# Shaping a nanobody against a bacterial uridine kinase

A surface that mixes charged side chains, greasy ones and exposed backbone poses an awkward chemical problem. A binder must cover the greasy parts while replacing the hydrogen bonds that any buried polar group made with water. Here that surface belonged to uridine kinase from Flavobacteriales, and the binder was a 114-residue nanobody. All structures were computed, and every effect on binding described here came from calculation rather than experiment.

Target sequence, possibly a single domain: MEIKTKIIGISGASASGKTSASKKVINSLNQENTLLISQDCYYKNYNHLSFEQRNHQNFDHPDSLDLRLLETHIKSLQTGIAVDQPIYDFSSHLRQNKTNKIFPKKIIIIEGTLIFSQNFLRQLFDMTIYVDLNQKECLERRIIRDFHERGRSKESILDQYQKTVKPMFEKFVLPGKLYADLIIPGIDNDKEITKIIEYLQEI

Starting nanobody: QVQLQESGGGLVQAGGSLRLSCAASGSFSLLFRMGWYRQAPGKQREFVAISSDSFPEYAGSVKGRFTISRDNAKNTVYLQMNSLEPEDTAVYYCNVRMLGKDYWGQGTQVTVSA

Modelled complex:
Amino acid sequence: MEIKTKIIGISGASASGKTSASKKVINSLNQENTLLISQDCYYKNYNHLSFEQRNHQNFDHPDSLDLRLLETHIKSLQTGIAVDQPIYDFSSHLRQNKTNKIFPKKIIIIEGTLIFSQNFLRQLFDMTIYVDLNQKECLERRIIRDFHERGRSKESILDQYQKTVKPMFEKFVLPGKLYADLIIPGIDNDKEITKIIEYLQEI
Amino acid sequence: QVQLQESGGGLVQAGGSLRLSCAASGSFSLLFRMGWYRQAPGKQREFVAISSDSFPEYAGSVKGRFTISRDNAKNTVYLQMNSLEPEDTAVYYCNVRMLGKDYWGQGTQVTVSA
């Protein structure tokens, strides 16, 4: 009996809890049979641009990501072919010369904010999960993170939110909620995560 | 498979209220999404509301007037429609989404007279 690879998409807004949910799911599964792929590895390599030019790219727009490469890698893994996953350096906004070789697994989880934004990616998923948290809480979490971890002022964080983050979320991320098979909360989600794990263990 | 049975439609005067219900029957092996769509004469089916375990979503035209709720023990979703307007006249369809597939009821007519 051939066992078909299952592709699971987990999406949601930045700071919604999607990464935490993805980690809860993968950590409860047999690591020999599962693979986690983060969208964040697939930012475009703008090595022909200066640092200043790269730093000013709109990273909340799908055009910032090499989503066709992600599509290609998912399809190769589904057919039993290993791929060289990019390693992205967020401090320089460049891909490293080194890559991470990843191998086919029975269950592949794709996690990212923009993975439901493109029809050609949505068509690859056997199950789509949207992790939901109201936008006021997402913004509060983002302010705390960016202030403490990235040294940004609250005023700067709010300005970027209004000008780019919110419009890009509304245009490209939020529609994923309507595309998703499941919508789960970003917090207090142990019941929902347990049901997802039970489903995945049956396949 | 999933079978859907809507009820609660009818004729109501503007400003009035109706409550739609949709009972889903069948085998459910995972969390599934339930919702309501509507189709006015000569128009395409449009989103009205979706229920989930966390946060409902509404079309902008019905926010504040319609409320979706769900009884998970009965696999039943409800749509409370208040402050109805003639523009709400449509066939209302129950929807269940499960594992990439949409299931639809036969619809229930809501008619709002001026």
């Amino acid at each position: 009996m051939e066992i078909k690879t299952k592709i699971i998409g987990i999406s949601g807004a930045s700071a919604s809890g999607k990464t935490s949910a993805s980690k809860k799911v993968i950590n409860s599964l047999n690591q020999e049979n599962t693979l986690l792929i983060s969208q964040d590895c697939y930012y475009k390599n703008y090595n022909h641009l200066s640092f200043e030019q790269r730093n000013h790219q709109n990273f909340d727009h799908p055009d910032s990501l090499d989503l066709r490469l992600l599509e290609t890698h998912i399809k190769s893994l589904q057919t039993g072919i290993a791929v060289d996953q990019p390693i992205y350096d967020f401090s320089s906004h460049l891909r490293q010369n080194k890559t991470n070789k990843i191998f086919p697994k029975k269950i592949i989880i794709i996690e990212g904010t923009l993975i439901f934004s493109q029809n050609f990616l949505r068509q690859l998923f056997d199950m789509t999960i949207y992790v939901d948290l109201n936008q006021k809480e997402c913004l509060e979490r983002r302010i705390i993170r960016d202030f403490h971890e990235r040294g940004r002022s609250k005023e700067s964080i709010l300005d970027q939110y209004q000008k780019t983050v919110k419009p890009m979320f509304e245009k490209f991320v939020l529609p994923g909620k309507l595309y998703a098979d499941l919508i789960i909360p970003g917090i207090d989600n142990d019941k929902e995560i347990t049901k997802i794990i039970e489903y995945l263990q049956e396949i | 498979q999933v079978q859907l049975q809507e009820s609660g439609g009818g004729l109501v005067q503007a400003g009035g209220s109706l409550r739609l219900s949709c009972a889903a029957s069948g085998s459910f092996s995972l969390l599934f999404r339930m919702g309501w769509y509507r189709q006015a004469p000569g128009k395409q089916r449009e989103f009205v509301a979706i229920s989930s375990d966390s946060f409902p979503e509404y079309a902008g035209s019905v926010k504040g007037r319609f409320t979706i709720s769900r009884d998970n023990a009965k696999n039943t979703v409800y749509l409370q429609m208040n402050s109805l307007e003639p523009e709400d006249t449509a066939v209302y369809y129950c929807n269940v989404r499960m594992l990439g597939k949409d299931y639809w009821g036969q619809g229930t007519q809501v008619t709002v007279s001026a």

Numbering runs sequentially along each chain and follows no antibody convention. At each step, a script made one or more swaps in the current lead, the best design up to that point.

## Step 1: R33M

Binder R33, in CDR1, hydrogen-bonded to the backbone of target L178 and A180. Carrying R33M, the modelled complex appeared less stable than the starting design, which remained the current lead. The variant could not be placed reliably. Methionine cannot donate a side-chain hydrogen bond, so it probably left that backbone without a partner.

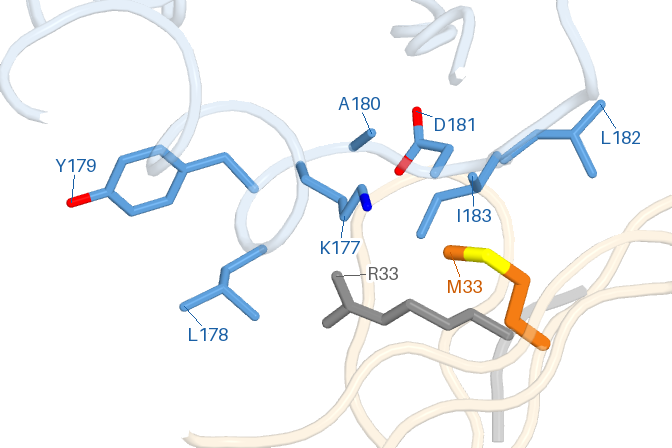
R33M beside target K177 to I183, with the old side chain gray, the new one orange and target residues blue. Each close-up shows one of several predicted models, with close polar atoms joined by dashes; only those that persist from model to model count as bonds in the text.

## Step 2: L31W+R33G

Binder L31, also in CDR1, lay against target L182, E192 and K195, while R33 held the backbone bonds just described. The predicted outcome of L31W+R33G was a greatly destabilized complex, and the pair was dropped. No dependable binding geometry emerged. Tryptophan added bulk and glycine removed a polar side chain, so either could have been responsible.

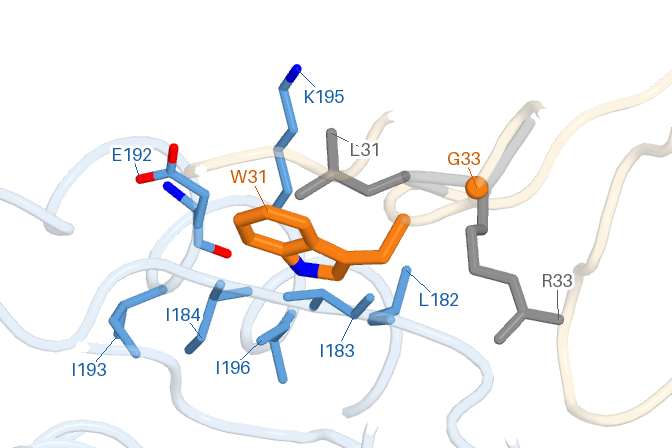
L31W+R33G, laid onto the earlier design's pose, near target L182, E192 and K195.

## Step 3: S52H

Binder S52, in CDR2, rested on target I183. Given S52H, predicted binding dropped, so serine stayed. The model did not settle on a position for the variant. An imidazole ring may have been too large for a space that suited serine.

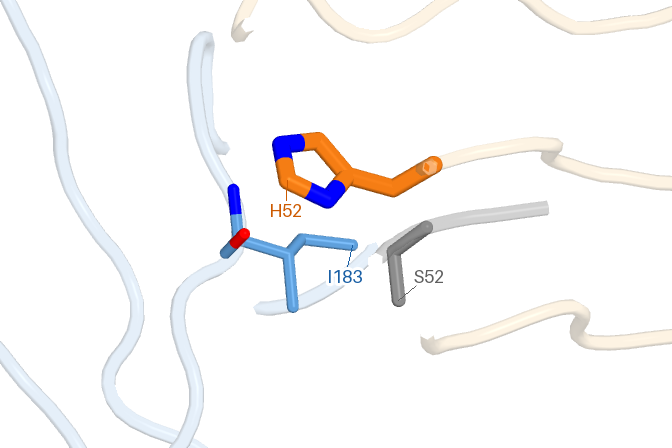
S52H beside target I183.

## Step 4: R33E

This swap reversed the charge of binder R33, the partner of the target's L178 and A180 backbone. With R33E, the computed complex appeared far less stable than the current lead, which was retained. Its arrangement was uncertain. A carboxylate cannot donate hydrogen bonds to backbone carbonyls, and nearby target D181 may also have repelled it.

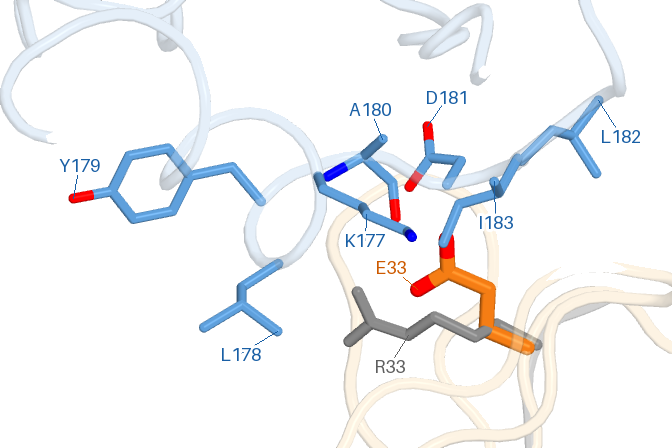
R33E, laid onto the earlier design's pose, beside target K177 to I183.

## Step 5: L31F

Binder L31, touching target L182, E192 and K195, was now changed alone. L31F was predicted to destabilize the complex severely and was set aside. There was no trustworthy pose to inspect. Phenylalanine is as greasy as leucine, so its size and rigid shape were the likelier problem, as may also have been true of tryptophan.

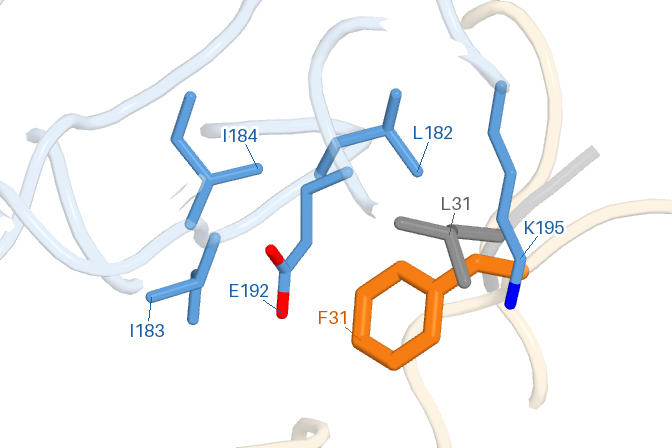
L31F near target L182, E192 and K195.

## Step 6: R97N

Binder R97, in CDR3, formed a salt bridge with target D181 and a hydrogen bond to the backbone of Y179. Expected binding fell steeply with R97N, and arginine was kept. The variant's placement was unresolved. Asparagine is short and neutral, so it plausibly lacked both the reach and the charge that suited this spot.

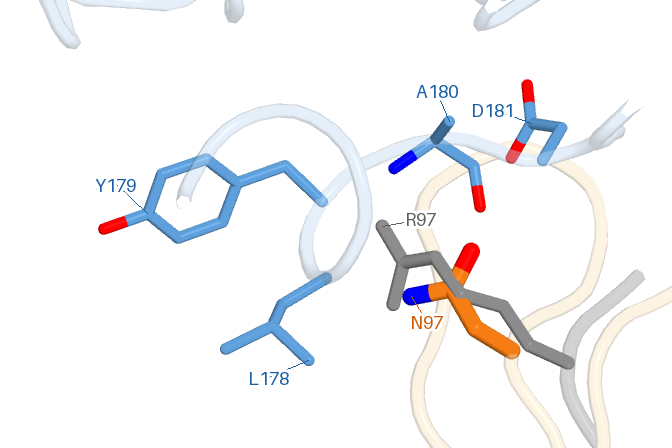
R97N beside target L178, Y179, A180 and D181.

## Step 7: G100A

Binder G100, in CDR3, used its backbone to hydrogen-bond with target D181. Carrying G100A, the predicted complex appeared more stable, and this design became the current lead. A100 preserved that bond, and binder S54 gained one to target D132. Alanine restricts backbone motion and may have steadied the loop, although the local contacts did not explain the gain.

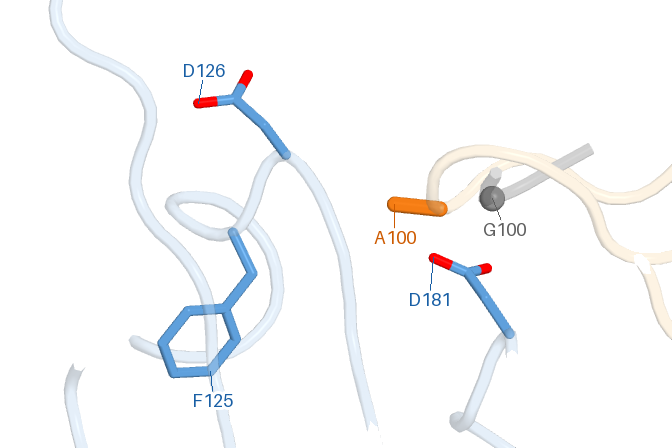
G100A near target F125, D126 and D181.

## Step 8: L31F

In the new lead, binder L31 sat against target M127 and L182. The computed outcome of repeating L31F was again a much less stable complex, so leucine remained. Once more the binder had no well-defined position. The result strengthened the inference that an aromatic ring fitted poorly here.

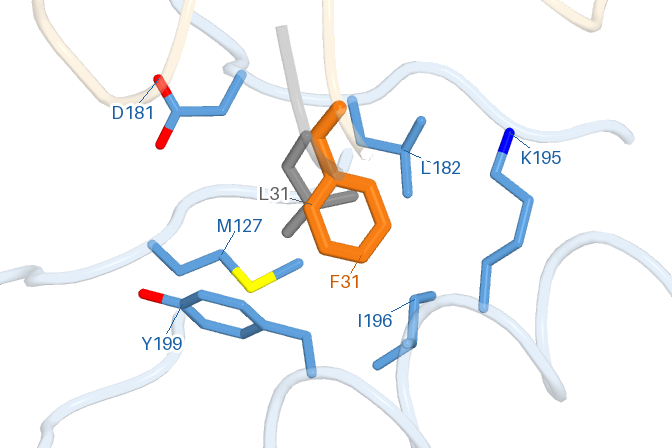
L31F near target M127, L182, K195 and Y199.

## Step 9: R33T

Binder R33 now hydrogen-bonded to the backbone of target K177, L178 and A180. Given R33T, predicted binding rose, and the swap joined G100A in the current lead.

T33 bonded to the backbone of target A180 and D181, and its own backbone paired with that of D181. Binder L30 and F32 both gained contact with target L182, and F32 also met D181. In exchange, binder L31 left L182, and binder D53 lost a salt bridge to target K195. Threonine, like arginine, can donate a hydrogen bond, and its shorter reach probably let CDR1 lie closer to the target.

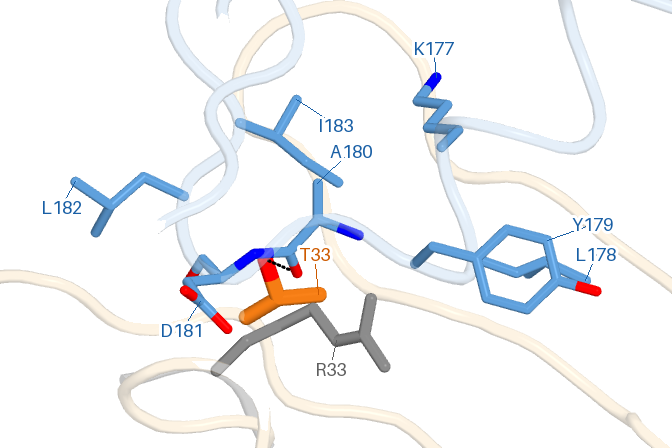
R33T beside target K177 to I183.

## Step 10: T33M

Binder T33 held the backbone of target A180 and D181. With T33M, the modelled complex appeared far less stable than the current lead, and threonine stayed. No convincing pose was found. Methionine had now lost to both arginine and threonine, which suggested that this position needed a side-chain hydrogen-bond donor.

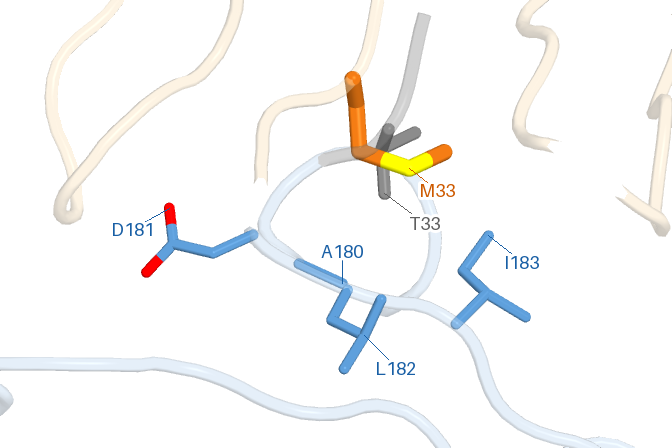
T33M beside target A180, D181, L182 and I183.

## Step 11: S29N+F55P

Binder S29 only grazed target Y199, whereas binder F55 lay against target L133 and N134 and made a backbone hydrogen bond to K177. S29N+F55P left predicted stability about unchanged and was not carried forward. Neither new residue kept a consistent contact. Binder I50 lost touch with target K177, and binder E57 came near the similarly charged target D132. Apparently the old contacts contributed little, though the swaps could have offset each other.

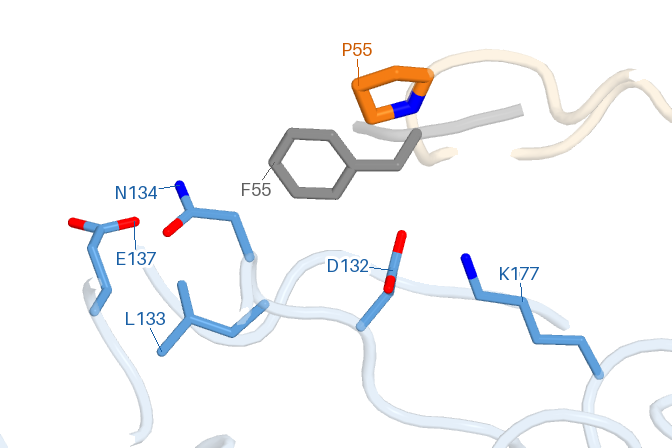
F55P near target D132, L133, N134 and K177.

## Step 12: R97K

Binder R97 lay along target Y179, A180 and D181, retaining its hydrogen bond to the Y179 backbone and its salt bridge. Computed binding stayed roughly level with R97K, so the current lead stood. K97 rested against target L178, Y179 and A180 without either polar link, and binder A100 gained contact with target D126. Set beside the asparagine result, this suggested that a long, positive side chain mattered more than the particular salt bridge.

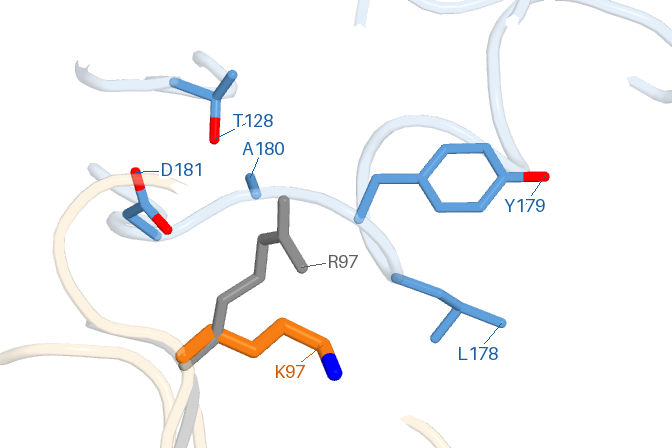
R97K near target L178, Y179, A180 and D181.

## Step 13: F32K+A100R

Binder F32 covered target D181 and L182, and binder A100 made its backbone bond to D181. Carrying F32K+A100R, the predicted complex appeared far less stable, and both swaps were discarded.

R100 kept that bond, reached the backbone of target R122 and F125, and lay against D126, M127, T128 and D181. K32, however, only brushed the old partners of F32. Binder L31 gained target M127, K195 and I196, but binder L30 lost L182 and Y199, and T33 lost its bond to A180. The disturbance in CDR1 may have outweighed the new contacts, though neither swap was tested alone.

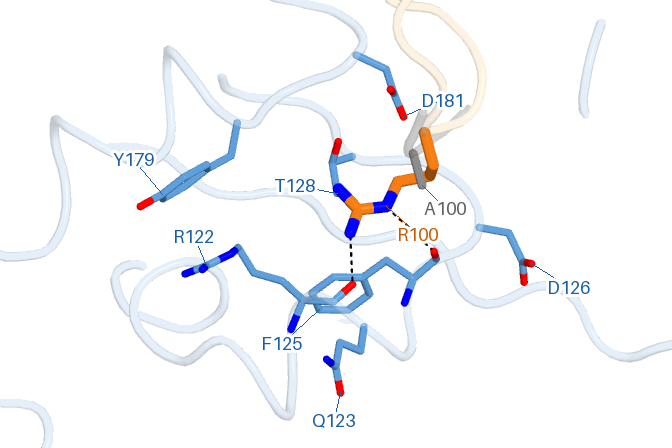
A100R near target R122, F125, D126, T128 and D181.

## Step 14: L30I+L99W

Binder L30 nestled against target L182, K195 and Y199. Binder L99 touched target M127 and Y199 and made a backbone bond to D181. The modelled outcome of L30I+L99W was essentially unchanged stability, so the current lead was kept. I30 only skimmed Y199, while W99 reproduced the contacts of leucine. The larger ring may have compensated for looser contact at position 30, or both effects may have been small.

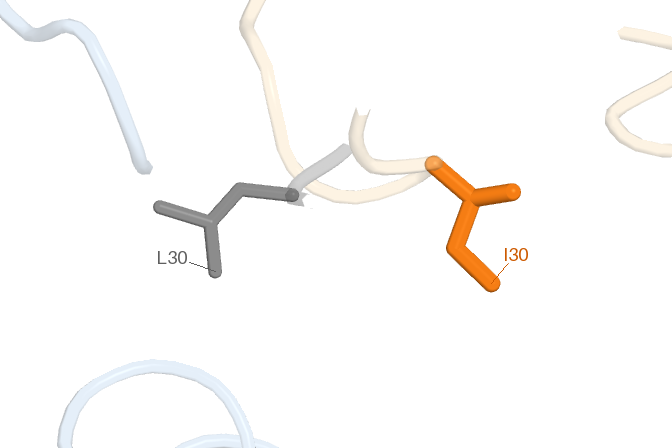
L30I, with the old binder laid onto the new pose and no target residue close enough to be drawn.

## Step 15: L30V

This swap shortened binder L30, which reached target L182, K195 and Y199. Given L30V, expected binding dropped, and leucine stayed. V30 made no lasting contact. Binder L31 picked up target M127 and Y199, but binder F32 lost D181 and L182, and T33 touched D181 while losing a hydrogen bond to its backbone. Valine, like isoleucine, branches close to the backbone and probably could not fill the space as leucine did.

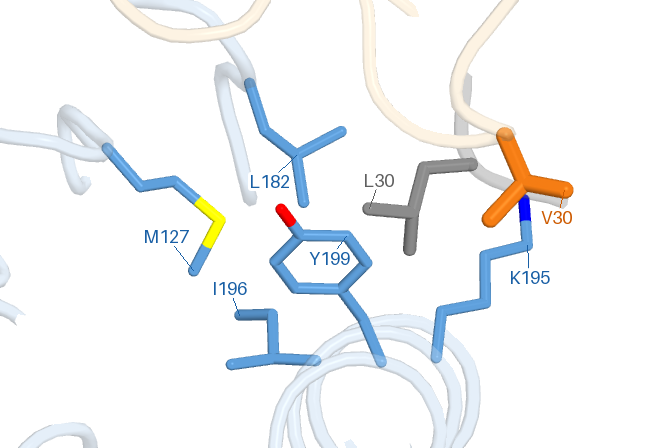
L30V near target M127, L182, K195, I196 and Y199.

## Step 16: L99N+K101R

Binder L99 contacted target M127 and Y199 and bonded through its backbone to D181, while binder K101 had no regular partner. With L99N+K101R, the computed complex appeared more stable, and this variant became the current lead.

N99 kept only the backbone bond, and R101 lightly touched target D181. Binder D53 gained contact with target I184, and A100 with F125. Binder I50 left target K177, and E57 approached the like-charged D132. These shifts did not clearly explain the gain, and neither swap could be credited alone.

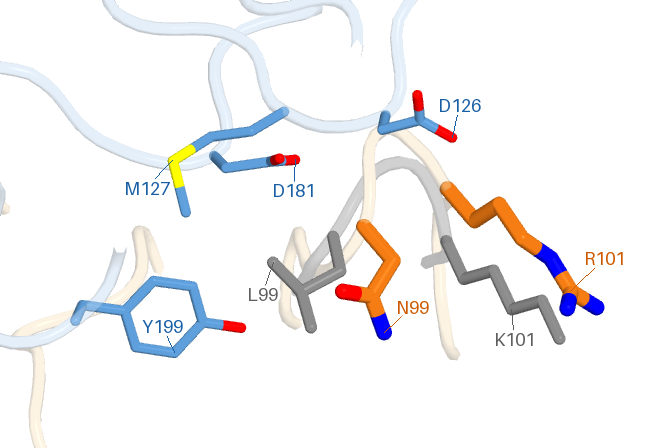
L99N+K101R near target D126, M127, D181 and Y199.

## The resulting design

The best design overall carried R33T+L99N+G100A+K101R. It was predicted to bind far better than the starting nanobody, with a confidently modelled interface.

Final nanobody: QVQLQESGGGLVQAGGSLRLSCAASGSFSLLFTMGWYRQAPGKQREFVAISSDSFPEYAGSVKGRFTISRDNAKNTVYLQMNSLEPEDTAVYYCNVRMNARDYWGQGTQVTVSA

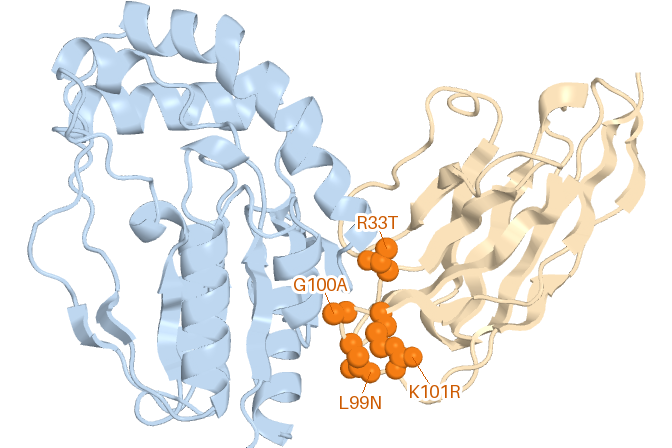
The whole final complex, with the target pale blue, the binder pale orange and side chains that differ from the start as orange spheres.

## What this target wants from a binder

The predictions favored a binder organized around target Y179 to I183, especially its backbone and D181. Binder position 33 did best with threonine, a short hydrogen-bond donor, and position 97 accepted either long, positive side chain. Positions 99 and 100 gripped D181 through their backbones. Alanine was preferred to glycine at 100, and asparagine at 99 was favored in combination with arginine at 101.

Around that polar center, the models favored leucine at binder position 30, with F32 beside it, covering target L182 and Y199. Binder F47 and I50 covered target L178, S52 and D53 met I183, S54 bonded to D132, and E57 paired with K177, though of these only S52 was tested.

The predictions argued against methionine or glutamate at binder position 33, aromatic rings at 31, histidine at 52, asparagine at 97 and valine at 30. They also disfavored F32K+A100R, whose extra contacts came alongside a loosened CDR1.